# Nanobody interface variants against a DUF3368 domain-containing protein

The target was a DUF3368 domain-containing protein from Bacteroidota.

Target sequence: MPDQEKQIEQIDWIKVKAPQDQGMIVQLLEKIGLGEAESIVLAMEEQAKYLIIDEYKGRMIADSYGIKIVGILGVLIQAKQKGAISAAKPHIDQLIEIGFRLDKKLIERVLKGLGEL

Starting nanobody, numbered sequentially rather than by an antibody scheme: QVQLQESGGGLVQPGGSLRLSCTASESIDSLQSVGWYRQISGKERELVARIIMRRGKTDYSDSVKGRFTITRDNTKNTVYLQMNSLKRGDTAVYYCNALKSGYFFTEEIWGQGTQVTVSS

All structures and changes in binding described here were computed, and none was checked by experiment.

## The binding loops along target residues 59–71

Round 1 combined L99H, F104V and E108W in CDR3, and predicted binding was sharply reduced. The variant could not be placed reliably on the target. In the starting design, L99 lay against target K68 and E108 formed a salt bridge with it, while F104 rested on target L73, I77, L106 and V110. Removing both the charge pairing and the aromatic ring probably cost too much, although their effects were not separated.

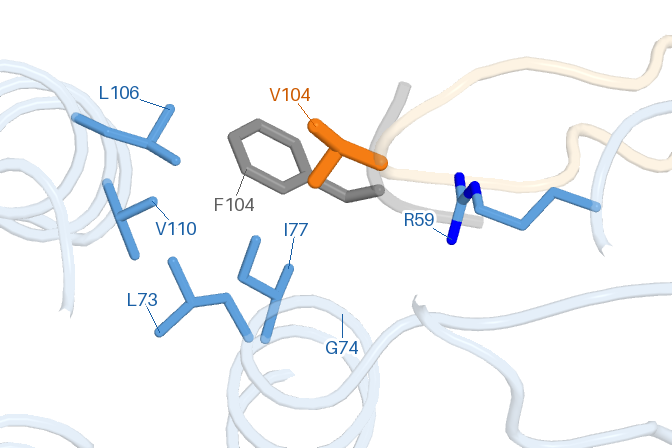
F104V overlaid on the starting pose near target L73, I77, L106 and V110, with the old side chain gray, the new one orange and target residues blue. Dashes in these pictures mark polar contacts in a single prediction; the description keeps to bonds found in a majority of the models.

In round 2, Q32L in CDR1 with R50Y and R55Y in CDR2 made the modelled interface deteriorate severely. No dependable pose emerged. Q32 had hydrogen-bonded to target D63 and the I67 backbone, R50 to the target G66 backbone, and R55 to target S64 and Y65. Leucine has no side-chain donor and tyrosine is a poor mimic of flexible arginine, so this polar network was probably disrupted.

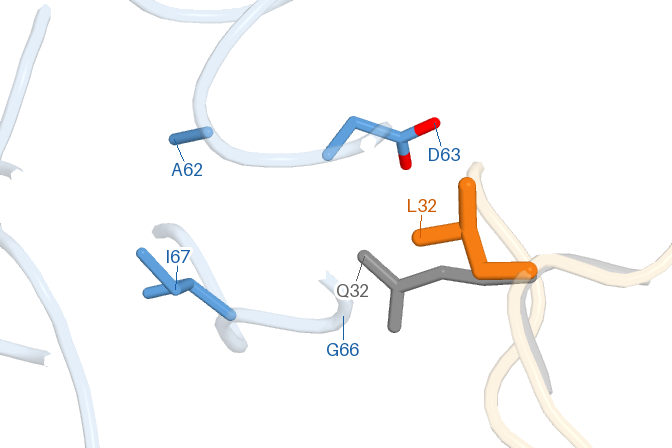
Q32L overlaid on the starting pose beside target D63, G66 and I67.

Round 3 introduced S101T, G102N and E108D in CDR3, and predicted binding was improved. T101 kept serine's hydrogen bond to target D63 and, with its extra methyl group, also touched target I69. N102 made a backbone hydrogen bond to target R59, which glycine had only grazed, and D108 preserved the salt bridge to target K68.

Elsewhere, binder T106 gained a backbone hydrogen bond to target Y50, while Q32 lost its bond to the target D63 backbone and Y103 lost contact with target L106. No swap could be credited individually, and all three entered the working design.

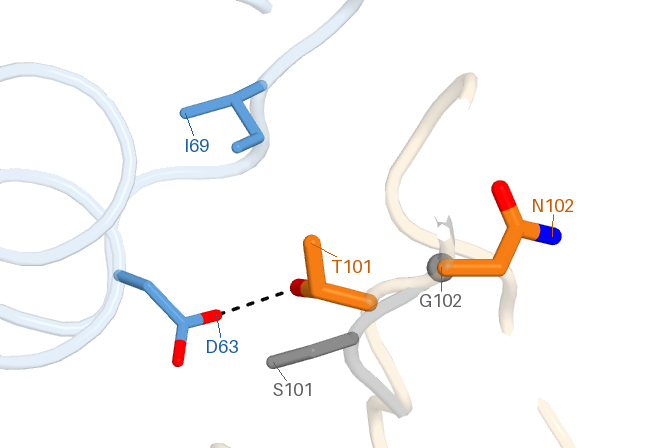
S101T and G102N with target D63 and I69.

Round 4 tested T101I alone, which greatly reduced predicted binding. The modelled complex no longer had a well-defined arrangement. Isoleucine branches like threonine, but it is larger and lacks the hydroxyl that bonded to target D63. The result suggested that a small hydrogen-bond donor suited the space beside this carboxylate.

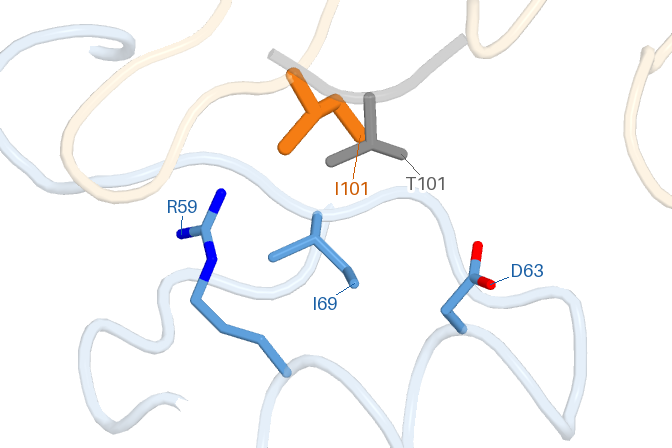
T101I near target R59, D63 and I69.

With Q32W in CDR1, R55F in CDR2 and T106Q in CDR3, the modelled interface deteriorated heavily in round 5. The binder's position became uncertain. Aromatic rings replaced the side chains that had bonded to target D63, S64 and Y65. T106 had lain against target K68 and hydrogen-bonded to the I69 backbone, a close fit that the longer glutamine may not have reproduced. Any of these changes could have been responsible.

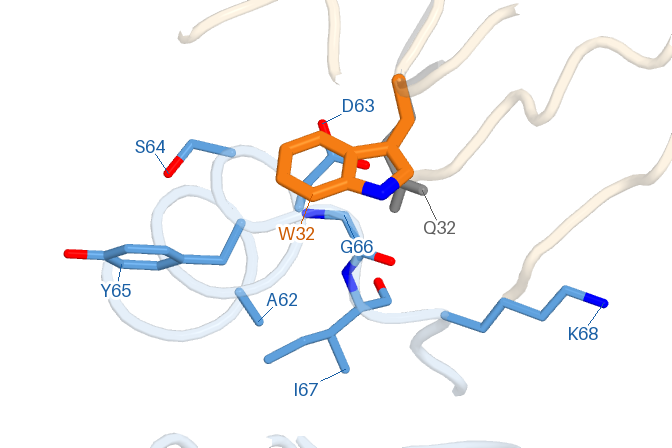
Q32W overlaid on the working design's pose along target residues 62–68.

## The hydrophobic patch and the surface around D63

Round 6 made the single CDR3 swap F105W, and the modelled interface improved. Phenylalanine had contacted target V70 and Q78, whereas tryptophan retained both and extended to target G74 and I77. Binder Y103 also regained contact with target L106. The larger ring probably covered this helix more fully, helped by the room that a glycine leaves. W105 was carried forward.

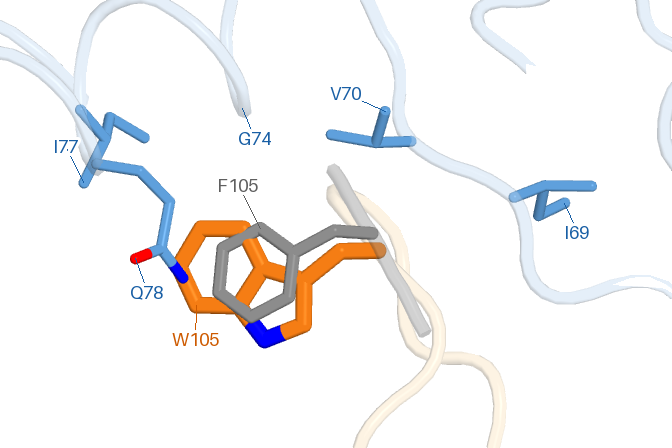
F105W against target V70, G74, I77 and Q78.

Round 7 paired R54F in CDR2 with F104W and W105L in CDR3, and predicted binding fell steeply. F54 touched target S64, as arginine had. W104 kept the backbone hydrogen bond to target G71 but, despite its size, lost target L73 and G74. L105 reached only target V70, and binder R55 lost its packing and backbone bond with target S64. Poorer coverage of the hydrophobic patch was a plausible cause.

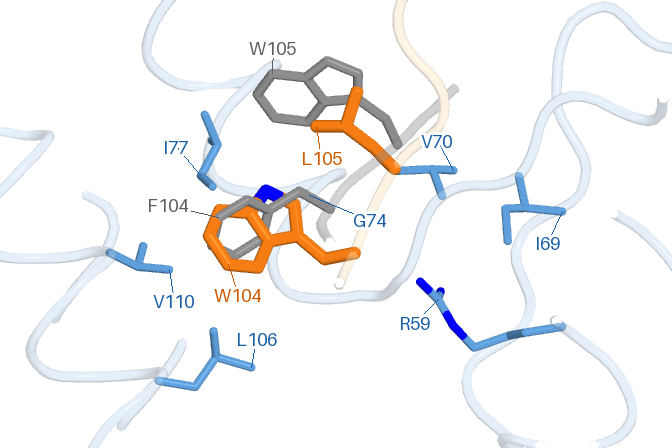
F104W and W105L near target V70, G74, I77, L106 and V110.

In round 8, R54K left predicted binding essentially unchanged. Lysine kept the contact with target S64 and added a salt bridge to target D63. The new pairing brought no evident benefit, perhaps because water competes well for exposed charges. The working design kept R54 at this stage.

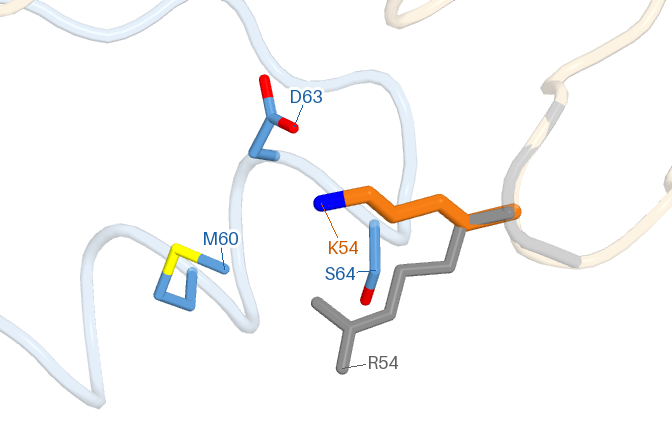
R54K beside target M60, D63 and S64.

The CDR3 swaps T101V, Y103H and F104I caused a large reduction in predicted binding in round 9. V101 lay against target D63 and I69 but could not hydrogen-bond to the carboxylate, consistent with the concern raised by T101I. H103 kept the backbone bond to target R59 but lost target L106, and I104 gave up target L73, G74 and V110. Binder W105 also lost target Q78, and binder T106 its bond to target Y50.

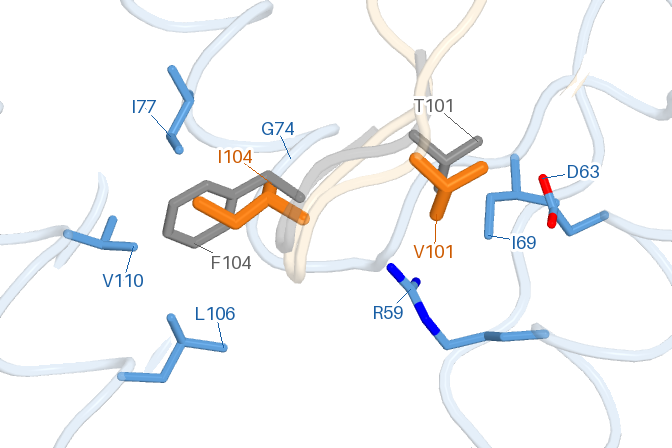
F104I and T101V with target D63, I69, I77, L106 and V110.

Round 10 tested F104N by itself, and the modelled interface deteriorated. Asparagine preserved the backbone hydrogen bond to target G71 but none of the packing against target L73, G74, I77, L106 and V110. Neighbouring W105 again lost target Q78. The phenyl ring therefore appeared to make a contribution of its own, which a small polar amide could not supply on a nonpolar surface.

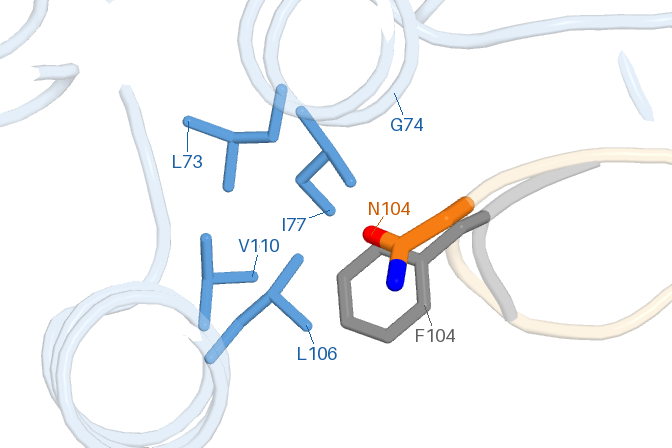
F104N facing target L73, G74, I77, L106 and V110.

Predicted binding was reduced in round 11 by the combination of R55L, T101S and F104L. L55 still lay against target S64 and Y65 but made no hydrogen bonds to them. S101 retained its bond to target D63 and lost target I69. L104 contacted target L73 and I77 without reaching G74, L106 or V110, and binder W105 lost target Q78. Each replacement thus kept only part of its predecessor's role.

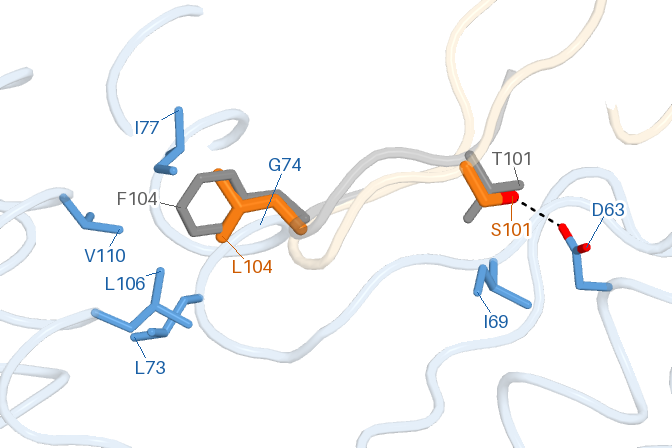
F104L and T101S near target D63, I69, L73 and I77.

## The charged borders and the patch beside them

Round 12 brought together V34M in CDR1, R54K in CDR2 and Y103E in CDR3, and the modelled interface improved. Neither residue at position 34 made stable contact with the target. K54 touched target S64, this time without the salt bridge. E103 retained the backbone bond to target R59 and exchanged packing on target L106 for a salt bridge with target R109.

Since R54K alone had been neutral, this charge pairing was the likeliest explanation, although an indirect effect of M34 could not be excluded. All three swaps joined the working design, in which F104 contacted target I77, L106 and V110.

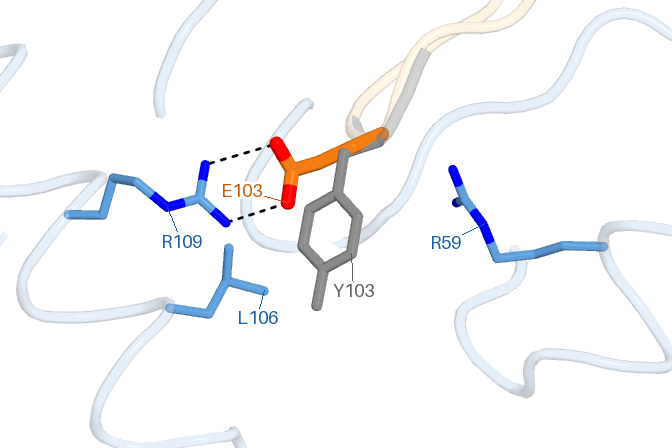
Y103E with target R59, L106 and R109.

In round 13, I52L in CDR2 with E103D and F104N in CDR3 markedly reduced predicted binding. No binding mode could be assigned with confidence. I52 had rested on target Y65 and G66, and leucine branches differently. The shorter aspartate may have struggled to reach target R109. F104N had already been unfavorable alone, but the shares of the other swaps remained unknown.

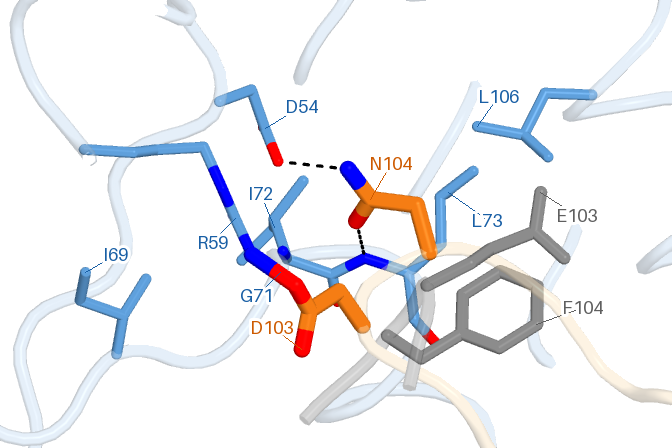
F104N and E103D near target R59, G71, L73 and L106.

Round 14 applied F104V, T106D and D108S to CDR3, and the modelled interface deteriorated drastically. The pose was again unresolved. Valine offered less surface to the hydrophobic patch, and serine removed the charge that had paired with target K68. Aspartate at binder position 106 introduced a carboxylate where threonine had bonded to the target I69 backbone, possibly an awkward setting for a charge.

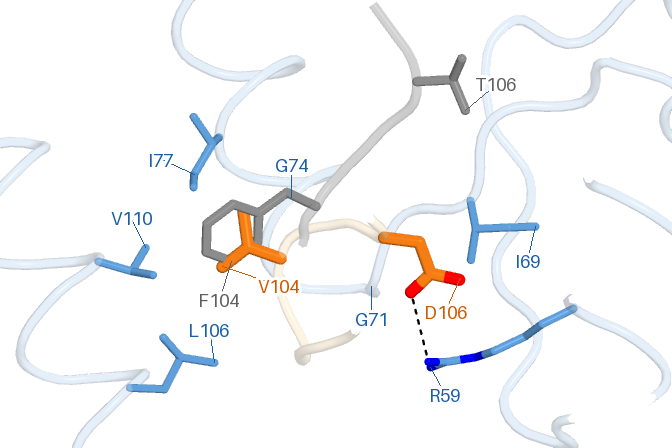
F104V and T106D near target I69, G71, I77, L106 and V110.

K54A and R55N in CDR2, together with F104E in CDR3, left predicted binding much reduced in round 15. A54 still touched target S64, but N55 made only marginal contact there and lost arginine's hydrogen bonds to target S64 and Y65. E104 kept the backbone bond to target G71 but packed only against target I77, placing a charge on a nonpolar surface. Q32 regained its bond to the target D63 backbone, which evidently did not compensate.

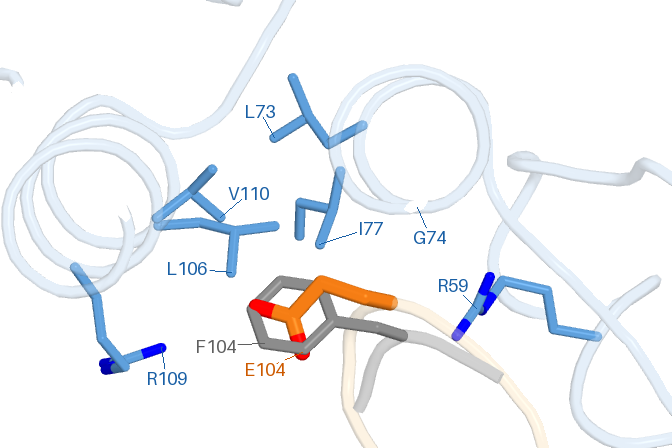
F104E among target L73, I77, L106, R109 and V110.

Round 16 made the CDR3 swap L99W, and predicted binding was reduced. Tryptophan kept leucine's contact with target K68 and added target G66, while binder I52 lost target Y65. The bulky ring may have disturbed the adjacent CDR2 packing, although the contacts alone did not establish this. L99 was retained.

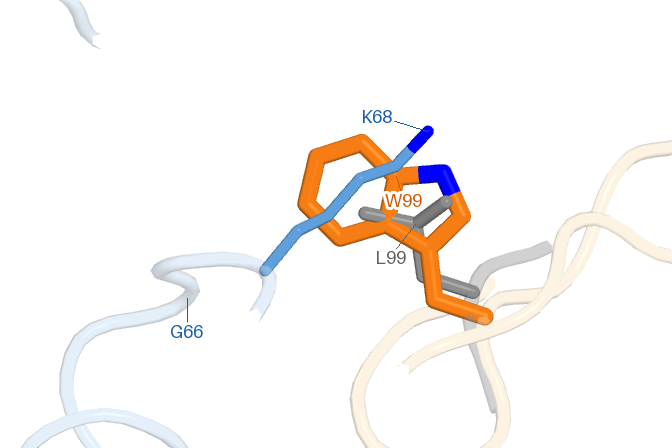
L99W beside target G66 and K68.

## The complete interface

The best design was the working design from round 12, which carried V34M, R54K, S101T, G102N, Y103E, F105W and E108D. Its interface was modelled with confidence, and its predicted binding was greatly improved over the start.

Final sequence: QVQLQESGGGLVQPGGSLRLSCTASESIDSLQSMGWYRQISGKERELVARIIMKRGKTDYSDSVKGRFTITRDNTKNTVYLQMNSLKRGDTAVYYCNALKTNEFWTEDIWGQGTQVTVSS

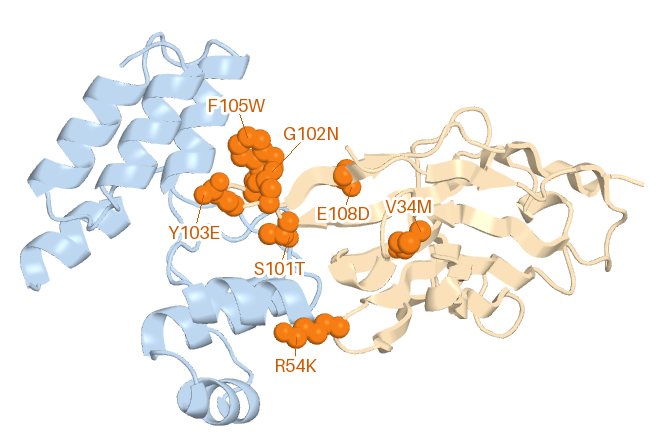
The final complex, with the target pale blue, the binder pale orange and side chains that differ from the start shown as orange spheres.

The predictions favored aromatic coverage of the target's hydrophobic patch, with binder F104 on target I77, L106 and V110 and binder W105 across target V70, G74, I77 and Q78. Backbone hydrogen bonds from F104 and T106 to target G71 and I69 held the loop alongside. Every variant that replaced F104 fared worse, although only asparagine was tested alone.

Around the patch, the favored designs matched polar groups: a small hydroxyl side chain at binder position 101 and glutamine at 32 for target D63, and arginine at 55 for target S64 and Y65. Acidic residues at binder positions 103 and 108 paired with target R109 and K68. The moderately sized I52 and L99 covered target Y65, G66 and K68, while binder position 54 accepted either arginine or lysine.

The predictions argued against a nonpolar residue at binder position 101, a small or polar one at 104, and tryptophan at 99. On evidence from combined swaps only, they also disfavored shrinking W105, replacing T106, removing the acid at 108, or giving up the hydrogen bonds of Q32 and R55.